User: How can a binder grip a site where charged side chains crowd around patches of hydrophobic surface? The target is a Knr4/Smi1-like domain-containing protein from Intrasporangiaceae.

Target: MALTGSPSASRPQNVRDARWGEAVSDEEIAAAEQQLGLRLPPDWRDFLQGGPWLREGWLASGQFLQCYGPTEASELIAAWDPGAARHPGIYLLGGDGSRDLYCVDLRDAKPAVQLTDITSSGWHDAEPLLPSVSQFVDAIRDGSLRAYPQQ

Starting minibinder, 91 residues: RRRRINLREKPDKEDLELAEEVIEELEEALENPPDDEEYEEFMEKVEKLPNKDLRAIAVHLMVLAAAGGSLEERMEEELEELKEEYEELTQ

A model of the two together, with the target as the first chain:
């Protein structure tokens, strides 16, 4: 086996001013899933449970990133989009602490990771960013994630 | 320090006063989470801010305040960042 990319752990390389979340328990995952009526993507579950996971920091790309734990995500969704009325199936992965939110539509079995705006009124305001959660996690791990791709 | 706000024009006195009022309401919301009426009134006030970045941050912070719970720490941290950034940009 050859490992040609980022480390396999949840700790990305070259992150500045990082704060780390503790590994998330099965119980916390289950509580959030019950609250939301949805199942977390396996790669995101693995990211959160493989802790310490990146709670926030500056990636090598220059992107500031926050990732939400599942309790945080479920509480944020409940306040931001009560009953998922504007974004059916939504789960929030993280954001930039300001305008940008990274999200998935869990009605899809293999959802793309989409970029939307804190002021979004529905899925029509979201744009696909990466084709899978595993690619999103890889982009965090290798520090390449950017909300707005460079030319 | 994060730079989230792009001020295209220097805010006039009225815009500075509105921004200060919004920030003060966010500080109050950290201590006393809003009810639905307070939330809606805040959102209407925020729409009057001329700077789109500040509007987005203010909306984000109010959503964190309404969520409360595990997000209180994030709200406190992000509010302090906003206060510092806006002060630096408008001095």
């Amino acid at each position: 086996m050859a490992l040609t990319g980022s480390p396999s752990a949840s700790r990305p390389q070259n992150v500045r001013d990082a704060r780390w979340g503790e590994a998330v328990s099965d119980e916390e995952i289950a509580a959030a899933e019950q609250q939301l009526g949805l199942r977390l993507p396996p790669d995101w579950r693995d990211f959160l449970q493989g802790g310490p996971w990146l709670r926030e920091g500056w990636l090598a790309s220059g992107q500031f990133l926050q990732c939400y734990g599942p309790t945080e995500a479920s509480e944020l969704i409940a306040a931001w989009d009560p009953g998922a009325a504007r974004h059916p199936g939504i789960y929030l992965l993280g954001g930039d602490g300001s305008r940008d939110l990274y999200c998935v539509d869990l009605r899809d079995a293999k959802p793309a990771v989409q970029l939307t705006d804190i002021t979004s009124s529905g899925w029509h305001d979201a744009e696909p960013l990466l084709p899978s959660v595993s690619q999103f996690v890889d982009a965090i791990r290798d520090g390449s994630l950017r909300a707005y791709p460079q030319q | 320090r994060r730079r989230r706000i792009n001020l295209r024009e220097k805010p006039d006195k009225e815009d500075l006063e509105l921004a200060e009022e919004v920030i003060e309401e966010l500080e109050e919301a950290l201590e006393n989470p809003p009810d639905d009426e307070e939330y809606e009134e805040f959102m209407e006030k925020v729409e009057k801010l001329p700077n789109k970045d500040l509007r987005a941050i203010a909306v984000h912070l109010m959503v964190l305040a309404a969520a409360g719970g595990s997000l209180e720490e994030r709200m406190e941290e992000e509010l302090e960042e906003l206060k510092e950034e806006y002060e630096e940009l408008t001095q």

Reply: It has to match charges while covering those patches, here using an N-terminal loop and helices 3 and 4. All structures and changes in binding are computed, not measured.

User: I'm thinking about A67S, E73Y, R74K and E77V for the binder. Worth it?

Reply: Probably not; binding is predicted to fall sharply, with no reliable pose. On helix 4, Arg74 forms a salt bridge with target Glu72, and Glu77 pairs with target Arg19 and Arg55. Valine cannot make such pairs, though any of these substitutions could contribute.

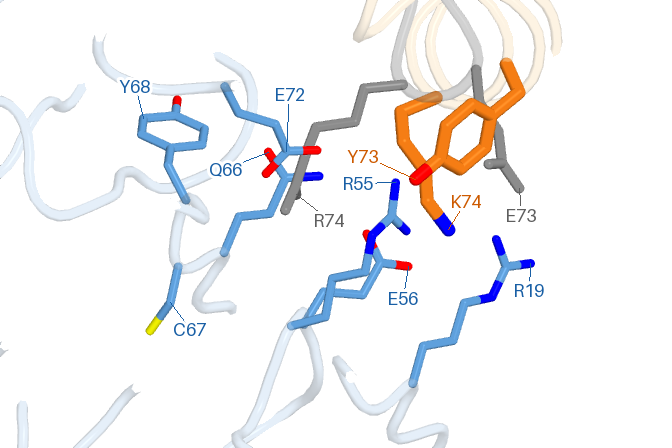
R74K and E73Y overlaid on the earlier pose near target Arg19, Arg55 and Glu72, with old side chains gray, new ones orange and target residues blue. Here and below, any dashes link polar atoms that lie close in one sampled model; a bond that most other predictions lack is treated as absent in the text.

User: Would L71I make the binder better?

Reply: Probably not; it looks much worse, and the model cannot place it confidently. Leu71 rests against the target's helical Glu72, Glu75 and Leu76. Isoleucine is equally greasy but branches nearer the backbone, suggesting that shape matters.

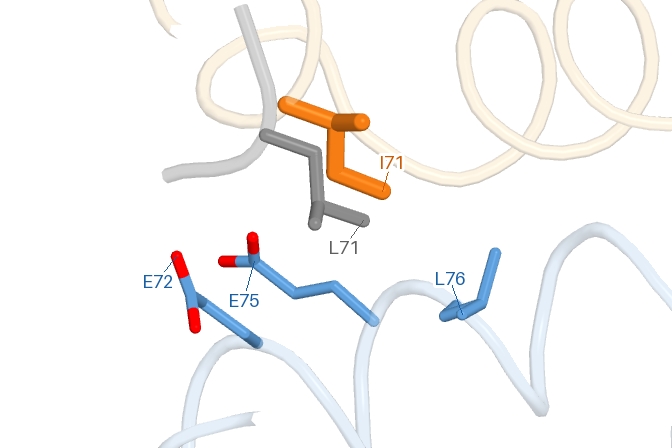
L71I overlaid on the earlier pose beside target Glu72, Glu75 and Leu76.

User: What is the impact of R74M on binding strength?

Reply: Predicted strength drops steeply, leaving no dependable pose. Besides pairing with target Glu72, Arg74 lies against Tyr68 and hydrogen-bonds to the Cys67 backbone. Methionine offers a long chain without the charge or hydrogen-bond donors, which probably explains the loss.

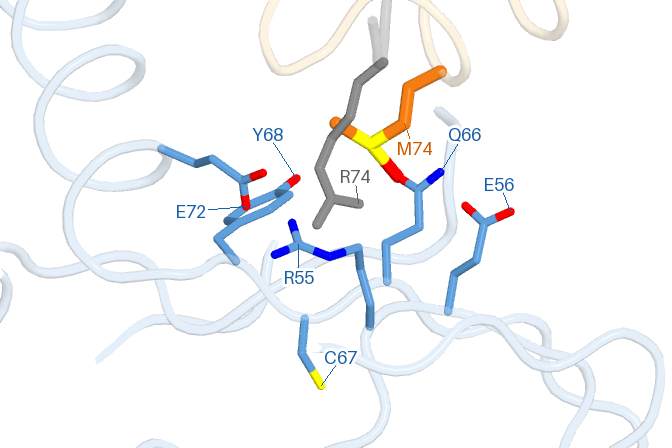
R74M near target Cys67, Tyr68 and Glu72.

User: Do R2I, K52L, G68N and E73Q weaken binding?

Reply: Yes, greatly, in the prediction, and the pose becomes uncertain. Arg2, in the N-terminal loop, lies on target Trp58 and Phe64 and hydrogen-bonds to the Asp96 backbone. The others only graze the target, making R2I a suspect, though it is not isolated here.

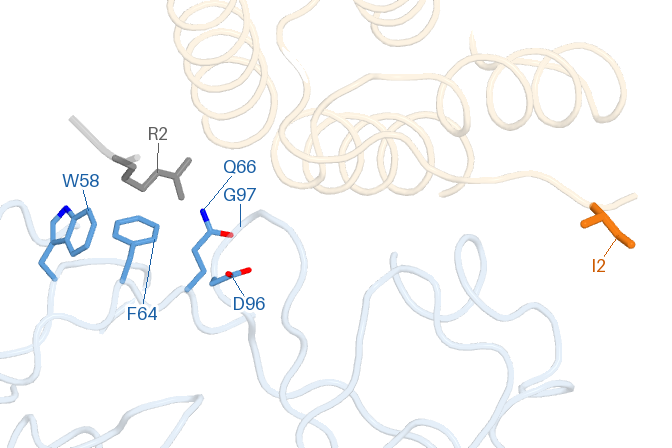
R2I overlaid on the earlier pose near target Trp58, Phe64 and Asp96.

User: Is H60F likely to hurt the interaction?

Reply: No, it should actually help, and this becomes the best design so far. On helix 3, His60 sits against target Gly97, Ser98 and Ile118. Phenylalanine keeps that packing but gives up a hydrogen bond to the Ser98 backbone, so a larger, less polar ring seems worth more than the bond.

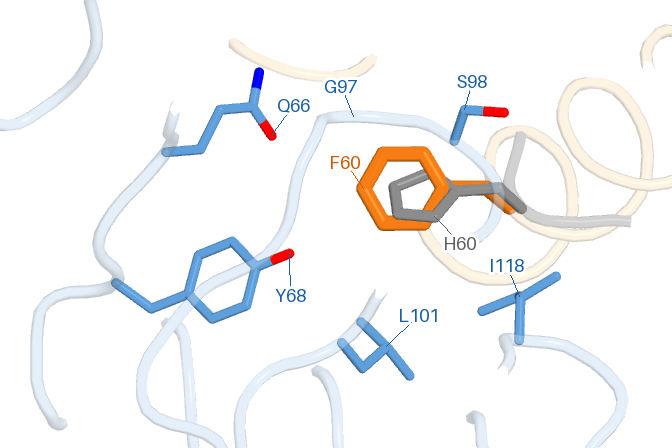
H60F beside target Gly97, Ser98 and Ile118.

User: With Phe60 in place, is S70I worth it?

Reply: Not for binding; little change is expected, so serine stays. Near the start of helix 4, Ser70 hydrogen-bonds to target Glu75. Isoleucine instead leans on target Thr71 and Glu72, perhaps an even trade.

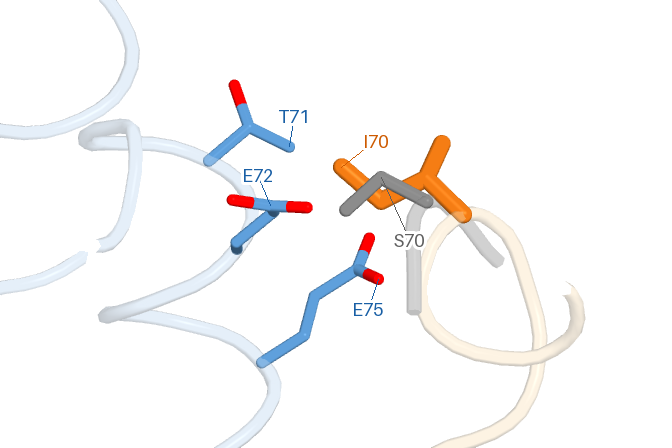
S70I near target Thr71, Glu72 and Glu75.

User: Would R4T with V63W improve the binder?

Reply: Probably not; the pair looks far worse and has no convincing pose. Arg4 hydrogen-bonds to the target's Gly97 backbone, while Val63 nestles against target Ala79 and Trp80. Threonine may be too short, tryptophan too bulky, or both.

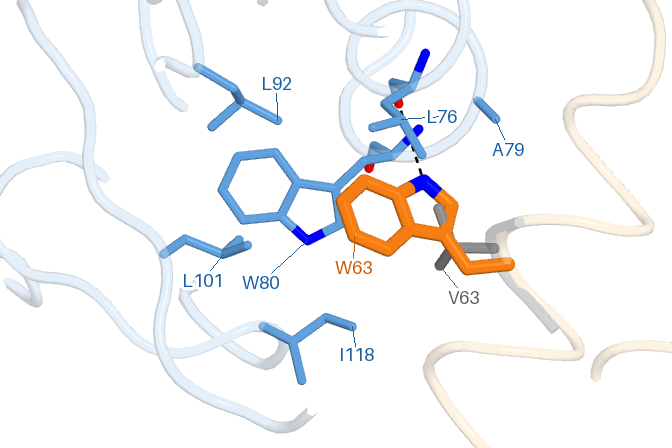
V63W near target Ala79, Trp80 and Ile118.

User: What does R2I alone do to binding strength?

Reply: Computed strength decreases greatly. Arg2 rests on target Trp58, whereas isoleucine finds no lasting contact. Arginine's reach and flat, charged tip may suit that aromatic face.

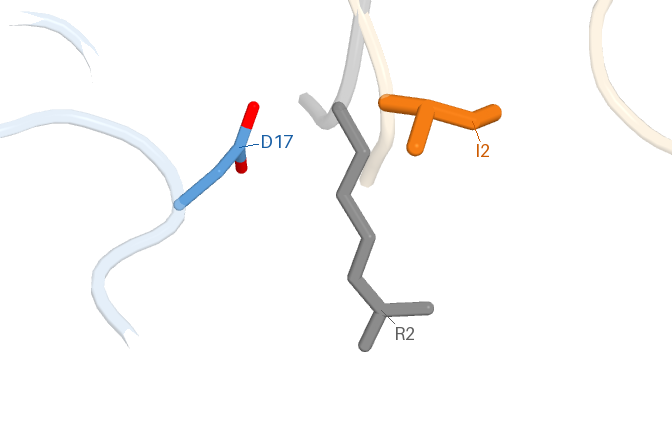
R2I near target Asp17, with the old binder overlaid on the new pose.

User: Do R1Y, D53T, E73N and R74H weaken binding?

Reply: Yes, a large loss is predicted, with no settled pose. Threonine cannot reproduce the salt bridge from Asp53 to target Arg99, and short, mostly neutral histidine is a poor substitute for Arg74 beside target Glu72. Their separate effects are unknown.

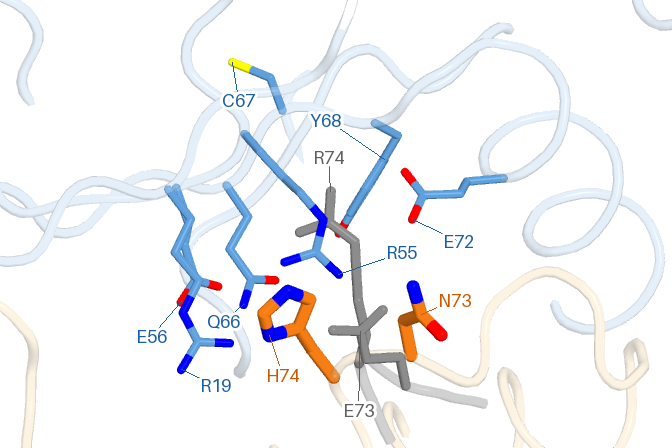
R74H and E73N overlaid on the earlier pose near target Arg55, Tyr68 and Glu72.

User: Are R1F, R2I, F60L and S70T likely to hurt?

Reply: Yes, they likely hurt badly. Leu60 lacks phenylalanine's contact with target Ile118, Phe1 makes no steady contact, and Asp53 loses its bridge to target Arg99. Yet Ile2 does reach target Trp58 here and Thr70 still bonds to Glu75, so the cause is hard to assign.

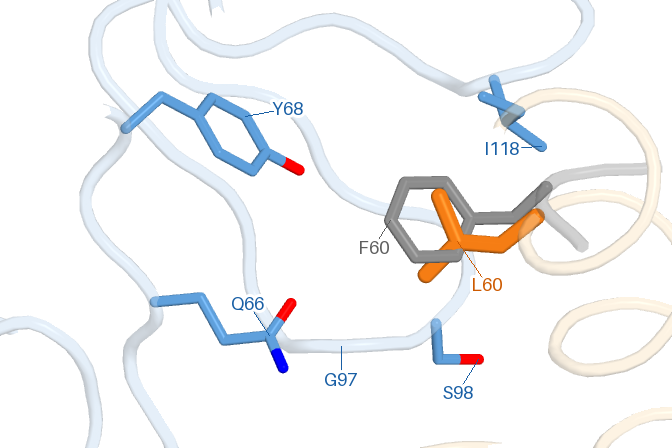
F60L near target Gly97, Ser98 and Ile118.

User: I'm considering G69P with E78Q. Worth it?

Reply: Probably, yes. A gain is predicted, and both join Phe60 in the best design so far. Gln78 keeps the hydrogen bond to target Gln66, adds one to the Gly97 backbone and removes a negative charge near Glu56. Pro69, like glycine, only brushes target Glu75, but may stiffen the start of helix 4. Binder Arg4 also settles onto target Trp58 and Phe64. Either substitution could be responsible.

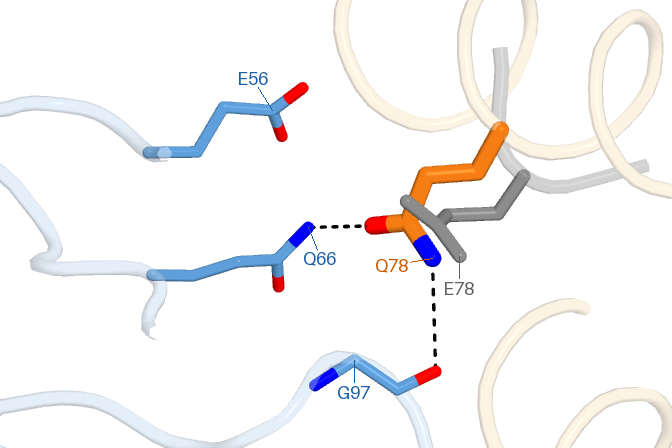
E78Q near target Glu56, Gln66 and Gly97.

User: Would R4K, A56I, L71E and E81A make it better?

Reply: Probably not; it looks much worse, with no trustworthy pose. L71E puts a charge where leucine meets target Leu76, close to acidic Glu72. E81A removes a salt bridge to target Arg19, and lysine may not reproduce Arg4's bonds to the target backbone. None is singled out.

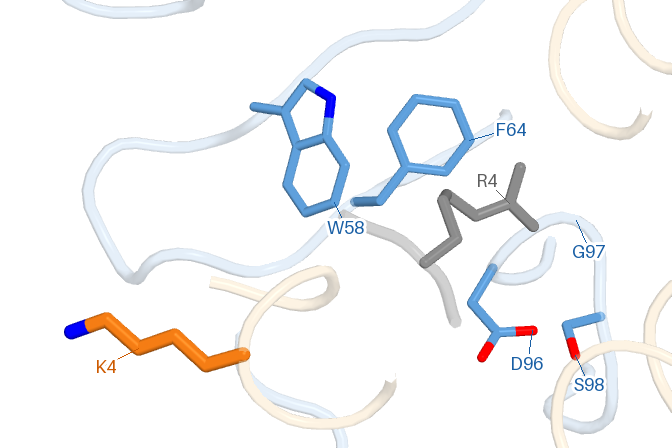
R4K overlaid on the earlier pose near target Trp58, Phe64, Asp96 and Gly97.

User: How do F60Q, A67M, L71N and E77Y affect binding strength?

Reply: Predicted strength falls heavily, and the placement is unreliable. Phe60 and Leu71 both turn polar, Ala67 grows beside target Glu75, and Glu77 gives up the charge that pairs with target Arg19 and Arg55. Any of these might be costly.

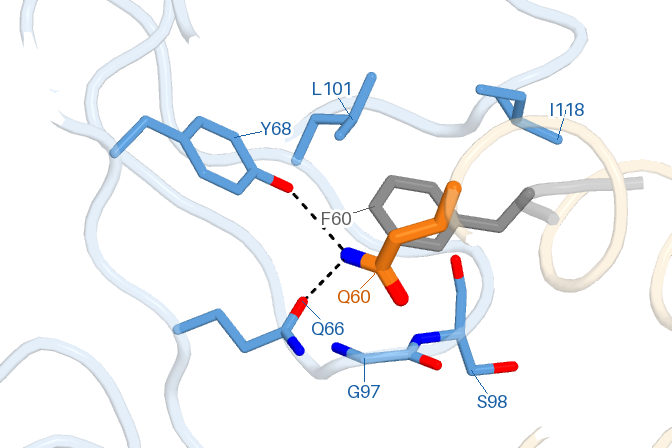
F60Q near target Gly97, Ser98 and Ile118.

User: Do R4P, E25D, A56K and V59I weaken binding?

Reply: No, they are predicted to strengthen it, and all are carried forward. Ala56 touches target Ser98 and Arg99; lysine reaches Thr119 and forms a salt bridge with Asp117. The pose shifts: Pro4's backbone bonds to target Arg99, while Arg2 takes over Arg4's contacts with target Phe64 and Gly97. Ile59 stays on target Ile118, and Asp25 is off the interface. The new bridge plausibly helps, but the credit belongs to the set.

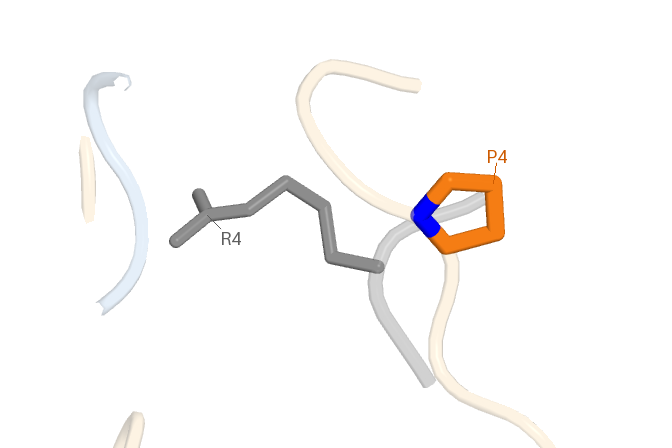
R4P, with the old binder overlaid on the new pose and no target residue close enough to draw.

User: Are K56E and L71R likely to hurt the interaction?

Reply: Yes, probably severely. The binder adopts a different pose, with Glu56 pairing with target Arg86 and Arg71 lacking a stable contact. Repulsion from target Asp117 and lost leucine packing on Leu76 are both plausible causes.

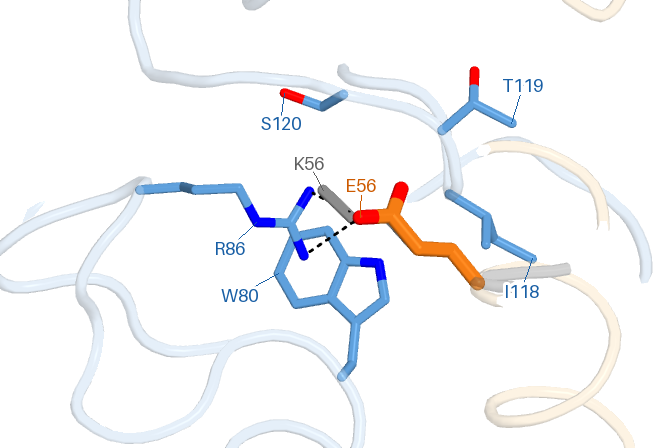
K56E near target Arg86, Ile118 and Thr119, with the old binder overlaid on the new pose.

User: What about R3T, D53W, K56R and R74M? Worth it?

Reply: Probably not; a steep fall is predicted, with no clear pose. The set removes the charges pairing Arg3 with target Asp100, Asp53 with Arg99, and Arg74 with Glu56 and Glu72. R74M is already damaging alone in the starting design, so this says little about K56R.

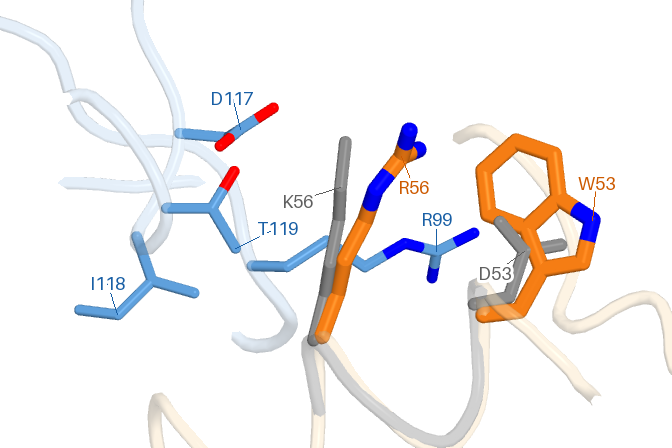
K56R and D53W overlaid on the earlier pose near target Arg99, Asp117 and Thr119.

User: Would D53Y make the binder better?

Reply: Probably not; it looks far worse, and no pose is well supported. Asp53, on helix 3, both touches target Arg99 and forms a salt bridge with it. Tyrosine is bulky and neutral, so a compact acid seems the better partner.

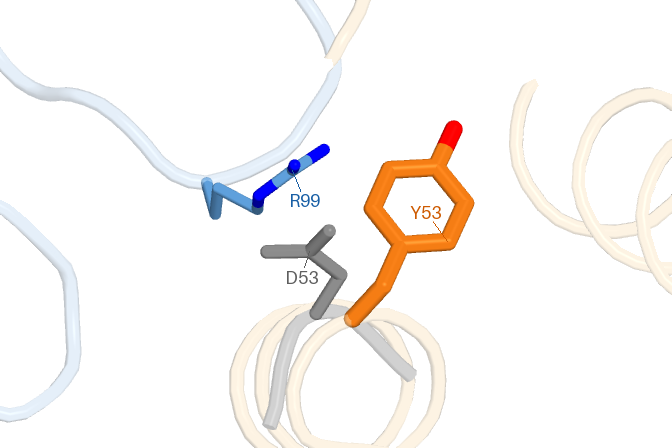
D53Y overlaid on the earlier pose beside target Arg99.

User: Which design is best overall, and what does this target want?

Reply: The best carries R4P, E25D, A56K, V59I, H60F, G69P and E78Q. It is predicted to bind far better than the start, with a confidently modelled interface.

Its sequence: RRRPINLREKPDKEDLELAEEVIEDLEEALENPPDDEEYEEFMEKVEKLPNKDLRKIAIFLMVLAAAGPSLEERMEEQLEELKEEYEELTQ

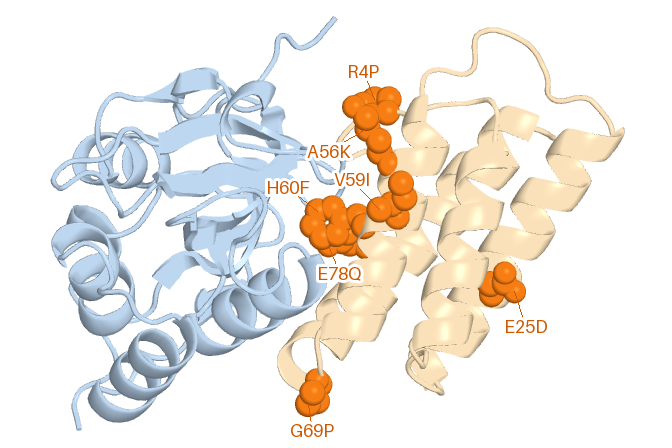
The final complex, with the target pale blue, the binder pale orange and side chains that differ from the start as orange spheres.

The predictions favor a hydrophobic center: binder Phe60 against target Leu101 and Ile118, Ile59 on Ile118, Val63 against Ala79 and Trp80, and Leu71 on Leu76. Around it they favor specific partners: binder Arg2 on target Trp58, Asp53 with Arg99, and Arg74 with Glu56, Glu72 and nearby backbone. Single substitutions support positions 2, 53, 60, 71 and 74 most directly.

Lys56 facing target Asp117 and neutral Gln78 near Gly97 are favored only as parts of groups. Binder Arg3 and Glu77 also make modelled salt bridges, with target Asp100 and Arg19, while position 70 accepts serine or isoleucine.

The predictions argue against removing the charge at 53 or 74 and against isoleucine at 2 or 71. More tentatively, they discourage polar residues at 71, smaller side chains at 60, great bulk at 63 and an acid at 56.